Interviewer: The target is a helix-turn-helix transcriptional regulator from Lactobacillus taiwanensis, possibly just one domain of it.

Target sequence: MSYVEYGKTKDKKEQKQVNVRKAYIINRLPYITQYVNNHYQEELNLALIANKCNISKEYLARFFKKEMELTVETYLNNVRVEHAYQELKKQKKNLTQVAIDNGFSSIRTMNRAFEKL

Starting antibody Fv: VH: DVQLQESGPSLVKPSQTLSLTCSVTGDSISYGYWSWIRKFPGNRLEYMGYVDYSGNAYYNPSLKSRISITRDTSKNQYYLDLNSVTTEDTATYYCANTLSGYWGQGTLVTVSA VL: DIVLTQSPATLSVTPGNSVSLSCRASQSVNGQFHWYQQKSHESPRLLIKYQFVKASGIPSRFRGRGRGTRFRLSINSVETEDFGMYFCQQSYGDQYTFGGGTKLEIK

This is the structural model for those sequences.
Amino acid sequence: MSYVEYGKTKDKKEQKQVNVRKAYIINRLPYITQYVNNHYQEELNLALIANKCNISKEYLARFFKKEMELTVETYLNNVRVEHAYQELKKQKKNLTQVAIDNGFSSIRTMNRAFEKL
Amino acid sequence: DVQLQESGPSLVKPSQTLSLTCSVTGDSISYGYWSWIRKFPGNRLEYMGYVDYSGNAYYNPSLKSRISITRDTSKNQYYLDLNSVTTEDTATYYCANTLSGYWGQGTLVTVSA
Amino acid sequence: DIVLTQSPATLSVTPGNSVSLSCRASQSVNGQFHWYQQKSHESPRLLIKYQFVKASGIPSRFRGRGRGTRFRLSINSVETEDFGMYFCQQSYGDQYTFGGGTKLEIK
Repeated sequence: MSYVEYGKTKDKKEQKQVNVRKAYIINRLPYITQYVNNHYQEELNLALIANKCNISKEYLARFFKKEMELTVETYLNNVRVEHAYQELKKQKKNLTQVAIDNGFSSIRTMNRAFEKL
Repeated sequence: DVQLQESGPSLVKPSQTLSLTCSVTGDSISYGYWSWIRKFPGNRLEYMGYVDYSGNAYYNPSLKSRISITRDTSKNQYYLDLNSVTTEDTATYYCANTLSGYWGQGTLVTVSA
Repeated sequence: DIVLTQSPATLSVTPGNSVSLSCRASQSVNGQFHWYQQKSHESPRLLIKYQFVKASGIPSRFRGRGRGTRFRLSINSVETEDFGMYFCQQSYGDQYTFGGGTKLEIK
């Protein structure tokens, strides 16, 4: 355990619910960025992320853009590019396979993402 | 404009408690994460802990028996208490909201007999 | 603890040249990875958050890259104002940790 755990309170159930609601408001960036890093190979599901954060998809998009000065899609593409780059360095897959395995719809889309970086 | 300012003693004797205050203006400490970080001689940074939006504190395990981070939202201040200090606790102490990019100026605390 | 190992410890560069600083984590940090700059006599300054997102006001010559356990900070065309200490930091583990730092100095 790297941090001292928050002390267990007598109202553990109430404390947990309060923490979830406040984390929802405040910790959205860690949740969104972890979701993207864990699911970069799949189609982005903004509705699912927004539901988990108990906010609308529209609000999620505006919040993320405000805090990060880029869209969730752009962040996702950055994550995909980093993974694709490492696979290209290994030289074990052709370009089409690298693109698909990392969530890009085509080599062209992957190349466009690389160029934007 | 958000400003953080550390205040407290610059000299503390061994075995005493180091107590620092971070005063925050321009933003509410009721939101986000509010941290204490220290820099030792030799440019090593240590993340000491933080208090979150609900008032829960999270501590570096190496300090867990000695550290307390608390807040007073009515004063928009949060605090560091580090008990039983030794000369190895000599460092520059910063308060910060690292995710928002806000840091205090830092205050050097020397622990010496 | 998640240990962050920065290399090199010191990097000497002539202004105008480009550099790349490395940071390796002892385990995956799931994108919870950040870079700070600290110039002499100043507080640390957030440069890059969440792998590649520049903090507000950070020049475009700074670029974060990496995933998993291996991360790099590049500075294209280093300017004299860029000399100082650079630290990586992770916020994934139960304990947030910093790397040991890289000193960027004039050659």

Designer: All structures and binding effects here are computed, and would need confirming by experiment.

Interviewer: With H: and L: marking the antibody's sequentially numbered heavy and light chains, and target residues unprefixed, the first variant has Y to H at position H:33 and D to W at position L:94. What do the original residues do?

Designer: H:Y33 packs against and hydrogen-bonds to N27, while L:D94 rests on S2 and Y3. The pair is predicted to weaken binding greatly. Neither replacement keeps a steady contact, the antibody shifts, and L:Q51 loses its hydrogen bond to Y75. Histidine may be too short to reach N27, though either substitution could be responsible.

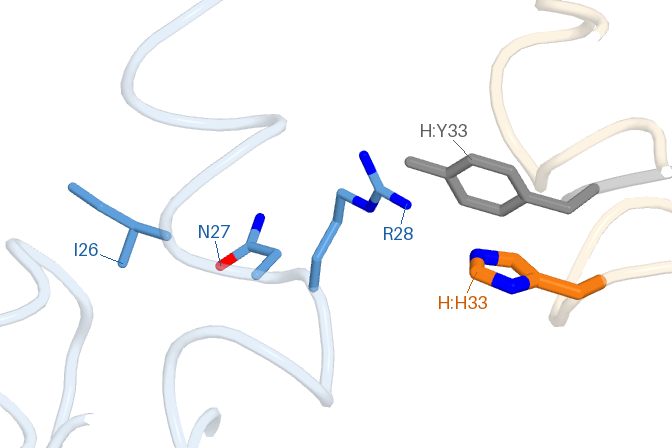
Y to H at position H:33 near I26, N27 and R28, with the old side chain gray, the new one orange and target residues blue. In every panel, a dashed line is a polar contact in that particular model; the text counts only contacts that most of the models share.

Interviewer: What about Y to W at position H:50 with Y to K at position L:96?

Designer: H:Y50 grazes Y3, and L:Y96 packs against it. The modelled interaction gets much weaker, with no reliable placement of the antibody. A bulkier ring might crowd the site, or lysine might replace an aromatic surface poorly.

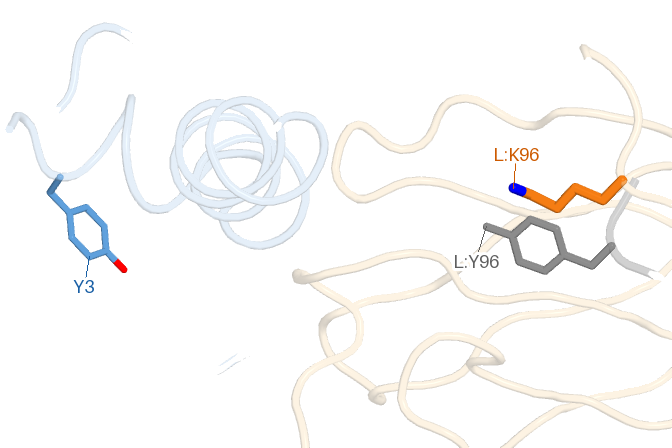
Y to K at position L:96, with target Y3.

Interviewer: And G to S at position L:31, alongside K to G at position L:49?

Designer: L:G31 lies just within reach of N37 and Y75, and framework residue L:K49 hydrogen-bonds to the backbone of E67. This is expected to hurt badly, and no convincing complex emerges. Glycine cannot supply lysine's side-chain bond, but the added serine may matter too.

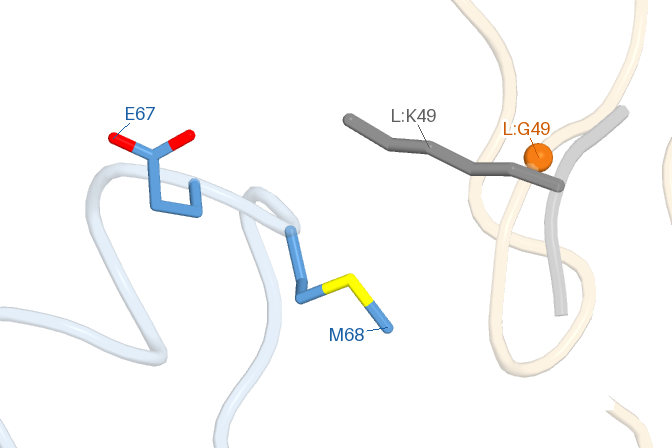
K to G at position L:49 beside E67 and M68, with the variant overlaid on the earlier pose.

Interviewer: Next is Y to V at position H:58 with N to S at position L:30.

Designer: H:Y58 packs on Y3, and L:N30, in CDR-L1, on Q34. Together they are predicted to strengthen binding, so this variant becomes the current lead. H:V58 has no lasting contact, whereas L:S30 stays against Q34 and adds a hydrogen bond to N38. The antibody shifts, and the backbone of L:Y50 bonds to Y75. A short hydroxyl side chain plausibly suits this polar helix face, although the credit cannot be divided between the substitutions.

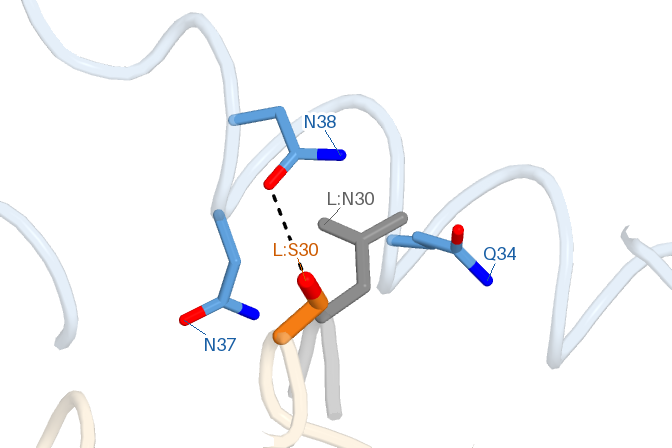
N to S at position L:30, with Q34, N37 and N38.

Interviewer: On that lead, how does V to L at position L:53 fare with Y to A at position L:96?

Designer: L:V53, in CDR-L2, sits against M68 and Y75, while L:Y96 now has no steady target contact. Predicted binding falls sharply, leaving no dependable pose. Leucine may be too large for the space, or losing the tyrosine may unsettle the junction of the antibody's chains.

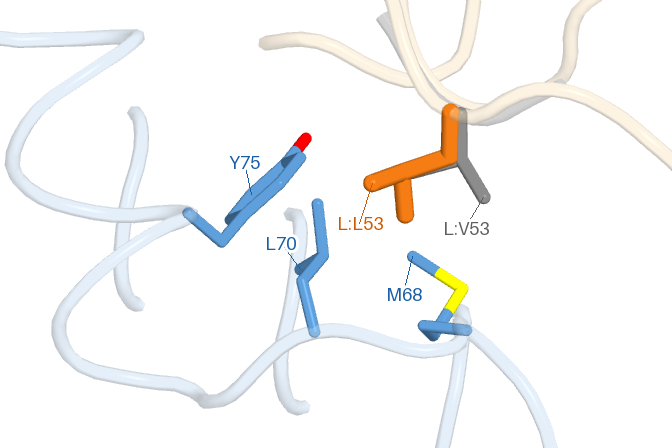
V to L at position L:53 near M68, L70 and Y75, with the variant superimposed on the earlier pose.

Interviewer: What happens with S to R at position L:91?

Designer: This CDR-L3 serine has no stable contact with the target. The substitution is expected to hurt a great deal, and the antibody finds no clear docking position. Lost contacts cannot explain that; perhaps a long, charged side chain disturbs the surrounding loops.

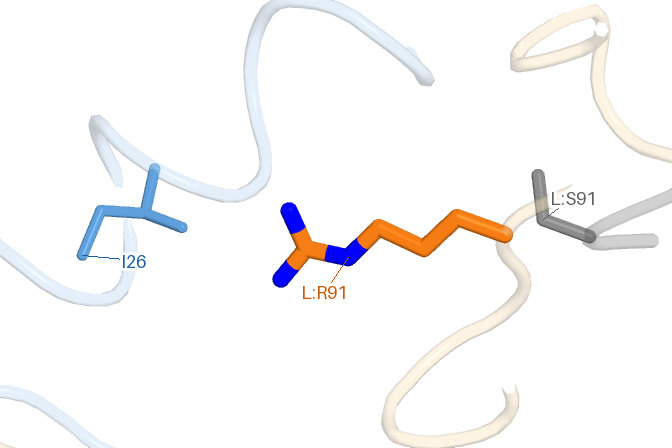
S to R at position L:91, with target I26.

Interviewer: And S to Y at position L:91?

Designer: Starting from the same noncontacting serine, the modelled interaction again gets far weaker, without a trustworthy pose. Since charged and aromatic replacements behave alike, I infer that there is little room here.

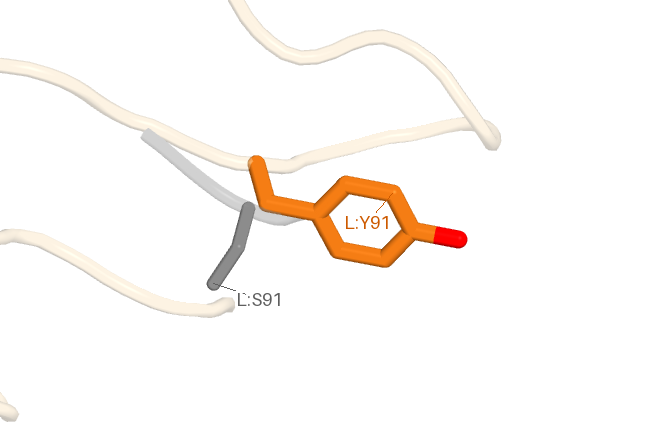
S to Y at position L:91, with no target residue close enough to show.

Interviewer: Farther along that loop comes G to F at position L:93.

Designer: The glycine makes no consistent target contact, and replacing it is predicted to weaken binding. Phenylalanine finds no partner either, while the pose moves and the L:Y50 backbone bond to Y75 disappears. The loop may depend on glycine's flexibility.

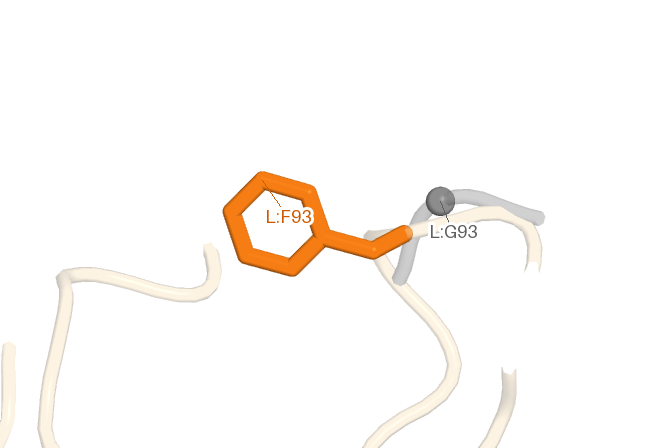
G to F at position L:93, with no target residue near enough to draw.

Interviewer: What about V to A at position L:53?

Designer: That valine touches M68 and Y75. The substitution is expected to help, and it joins the earlier pair in the current lead. Alanine keeps M68 but gives up Y75, and as the antibody shifts, L:Y50 also stops packing on Y75. The contacts alone don't explain the gain. A smaller side chain may let the loop settle more comfortably, which would also fit the leucine variant.

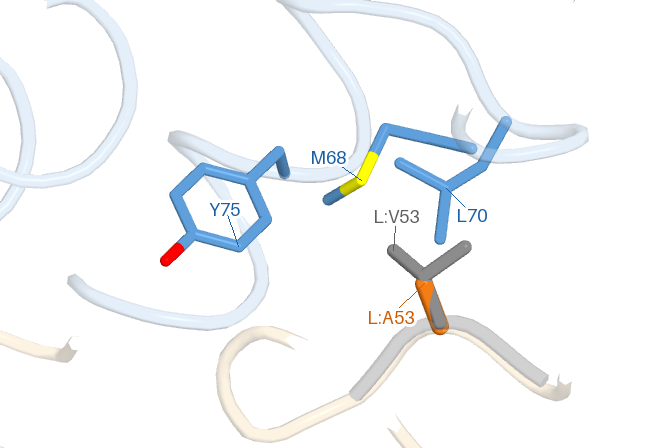
V to A at position L:53, with M68, L70 and Y75.

Interviewer: On the heavy chain, take Y to R at position H:31.

Designer: This CDR-H1 tyrosine packed on I26 at the start, but has no steady partner in the current lead. Predicted binding is essentially unchanged, so the lead stays. The pose moves, yet arginine also remains unengaged, suggesting that this position now contributes little.

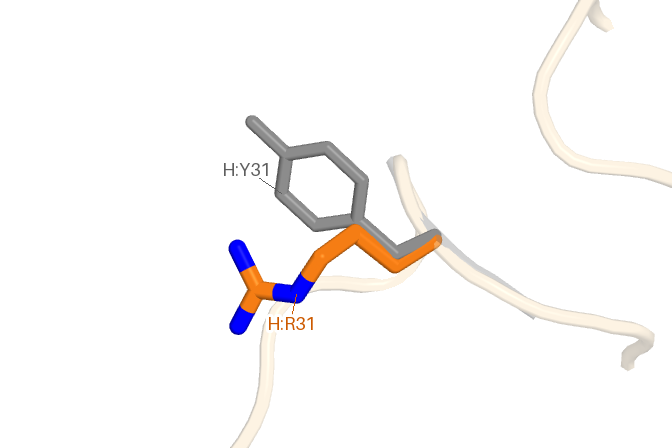
Y to R at position H:31, with the old binder overlaid on the new pose and no target residue close enough to show.

Interviewer: How about Y to D at position H:53 with F to W at position L:52?

Designer: H:Y53 only brushes I26, whereas L:F52 packs against Y75, N78, V79 and E82. The modelled interaction gets much weaker. Aspartate skims N27 and tryptophan keeps phenylalanine's partners, but the antibody shifts, breaking hydrogen bonds from L:Q51 to Y75 and from the L:G66 backbone to E82. The larger ring may push its neighbours out of line, though the aspartate could contribute.

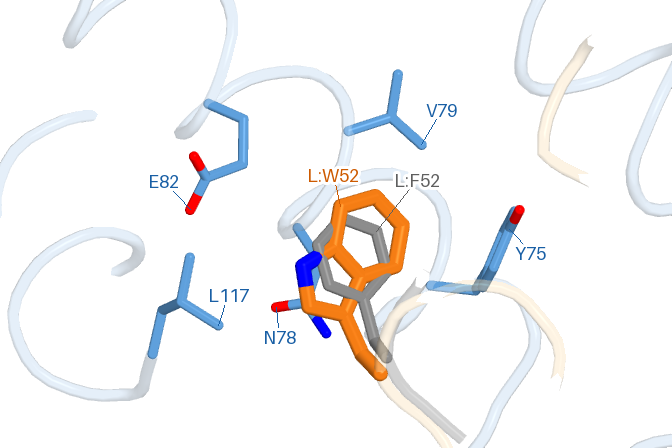
F to W at position L:52, with Y75, N78, V79, E82 and L117.

Interviewer: Next, Y to F at position H:31 and S to V at position L:30.

Designer: H:Y31 is unengaged, while L:S30 touches Q34 and bonds to N38. A large loss of binding is predicted. In a rearranged complex, H:F31 meets Y24 and R28, and L:V30 moves to V79, E82 and H83. L:Q51 loses its bonds to N37 and Y75. Valine lacks serine's hydroxyl, and the new hydrophobic contacts may favor a poorer alignment.

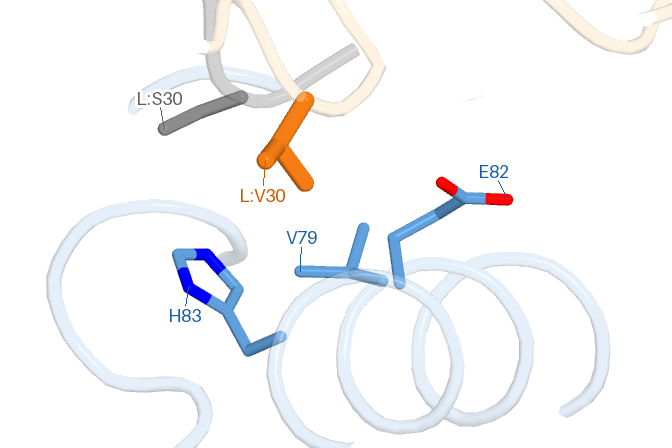
S to V at position L:30 near V79, E82 and H83, with the old binder superimposed on the new pose.

Interviewer: What does F to M at position L:52 do by itself?

Designer: It removes the ring lying against Y75, N78, V79 and E82, and is expected to hurt severely. Methionine merely grazes E69. The displaced antibody gains packing between H:L99 and P30, but L:S30 loses Q34 and N38, and L:Q51 loses N37. A flexible chain apparently cannot anchor the loop as phenylalanine's flat ring does.

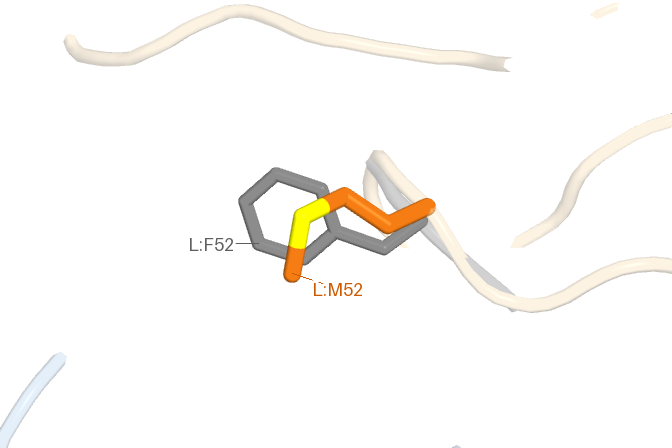
F to M at position L:52, with the old binder laid over the new pose and no target residue within drawing range.

Interviewer: And Y to I at position H:31?

Designer: The tyrosine has no firm contact, and the modelled interaction stays about as strong, leaving the lead in place. Isoleucine does pack on N19 and K22, but touching these peripheral polar residues seems to add little.

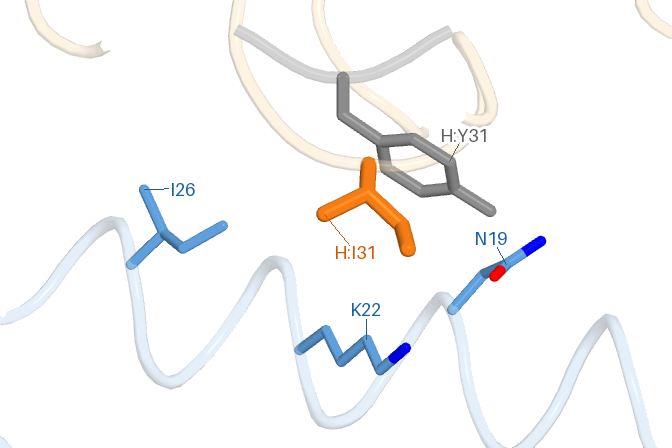
Y to I at position H:31, with N19, K22 and I26.

Interviewer: Then there is Y to F at position H:53 with S to G at position L:56.

Designer: H:Y53 lightly touches I26, and L:S56 does the same with E69. The pair is expected to make no real difference and is not carried forward. Phenylalanine packs on A23, and glycine remains at the edge of E69. Neither hydroxyl appears important.

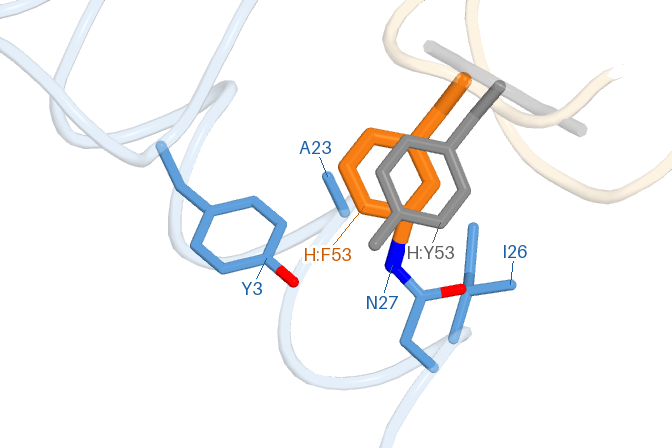
Y to F at position H:53, with Y3, A23, I26 and N27.

Interviewer: What about Y to R at position L:92?

Designer: The tyrosine rests on Q34. Predicted binding holds roughly level, and the lead is retained. Arginine makes no steady contact, so the ring seems dispensable, perhaps because L:S30 and L:Q32 also cover Q34.

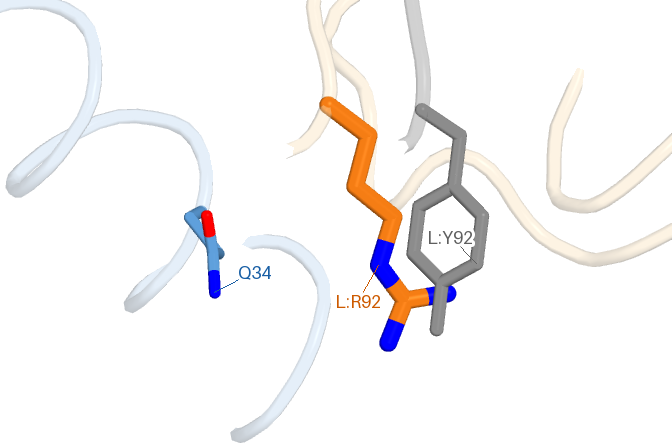
Y to R at position L:92, with target Q34.

Interviewer: How do S to G at position L:30 and G to A at position L:31 fare together?

Designer: The serine packs on Q34 and bonds to N38, while the glycine skims N37 and Y75. The combination is predicted to weaken binding. L:A31 packs on T33 and makes a backbone bond to Q34, and L:R67 gains a bond to H83. However, the N38 bond goes, as does the one from L:Q32 to T33. The new contacts apparently don't compensate for that disrupted polar network.

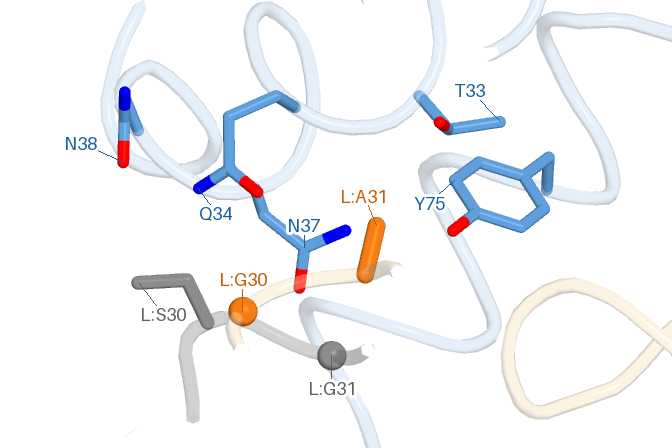
S to G at position L:30 and G to A at position L:31, with T33, Q34, N37, N38 and Y75.

Interviewer: And Y to G at position L:50?

Designer: This CDR-L2 tyrosine lies across L29, P30, T33 and M68. The modelled interaction gets far weaker, and no credible pose remains. Glycine probably leaves that largely hydrophobic patch uncovered, and may loosen the loop too.

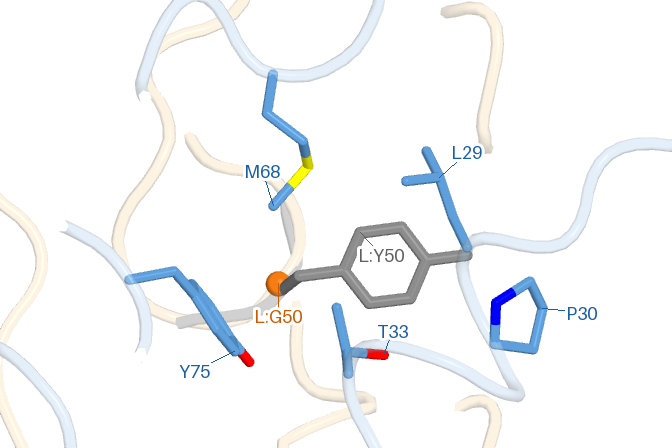
Y to G at position L:50 near L29, P30, T33, M68 and Y75, with the variant overlaid on the earlier pose.

Interviewer: Which design comes out best overall?

Designer: The one with Y to V at position H:58, N to S at position L:30 and V to A at position L:53. It is predicted to bind far more strongly than the start, with a confidently modelled interface.

Final sequences: VH: DVQLQESGPSLVKPSQTLSLTCSVTGDSISYGYWSWIRKFPGNRLEYMGYVDYSGNAVYNPSLKSRISITRDTSKNQYYLDLNSVTTEDTATYYCANTLSGYWGQGTLVTVSA VL: DIVLTQSPATLSVTPGNSVSLSCRASQSVSGQFHWYQQKSHESPRLLIKYQFAKASGIPSRFRGRGRGTRFRLSINSVETEDFGMYFCQQSYGDQYTFGGGTKLEIK

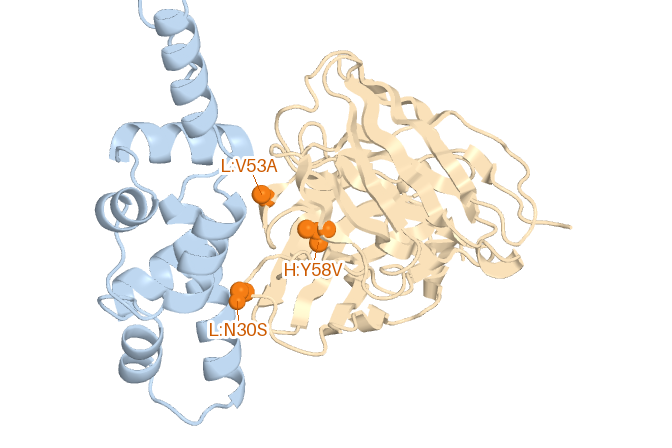
The final complex, with the target pale blue, the binder pale orange and side chains that differ from the start as orange spheres.

Interviewer: So what does this target want from a binder?

Designer: The predictions favor a light-chain grip on its helices. Aromatic rings anchor it: tyrosine at L:50 over L29, P30, T33 and M68, and phenylalanine at L:52 against Y75, N78, V79 and E82. Beside them, L:53 does best with a small alanine on M68.

Polar partners surround those rings: L:S30 for N38, L:Q32 for T33, and L:Q51 for N37 and Y75. The framework takes part too, with L:K49 bonding to the E67 backbone, L:R65 forming a salt bridge to E82, the L:G66 backbone bonding to E82, and L:R67 packing along E82, H83 and Q86. Several of these roles rest on modelled contacts alone.

H:31 and L:92 tolerate some change without predicted gain. The predictions argue against removing either anchoring ring, adding bulk at L:91 or L:93, or gaining new contacts at the expense of the hydrogen bonds around T33, N37, N38 and Y75.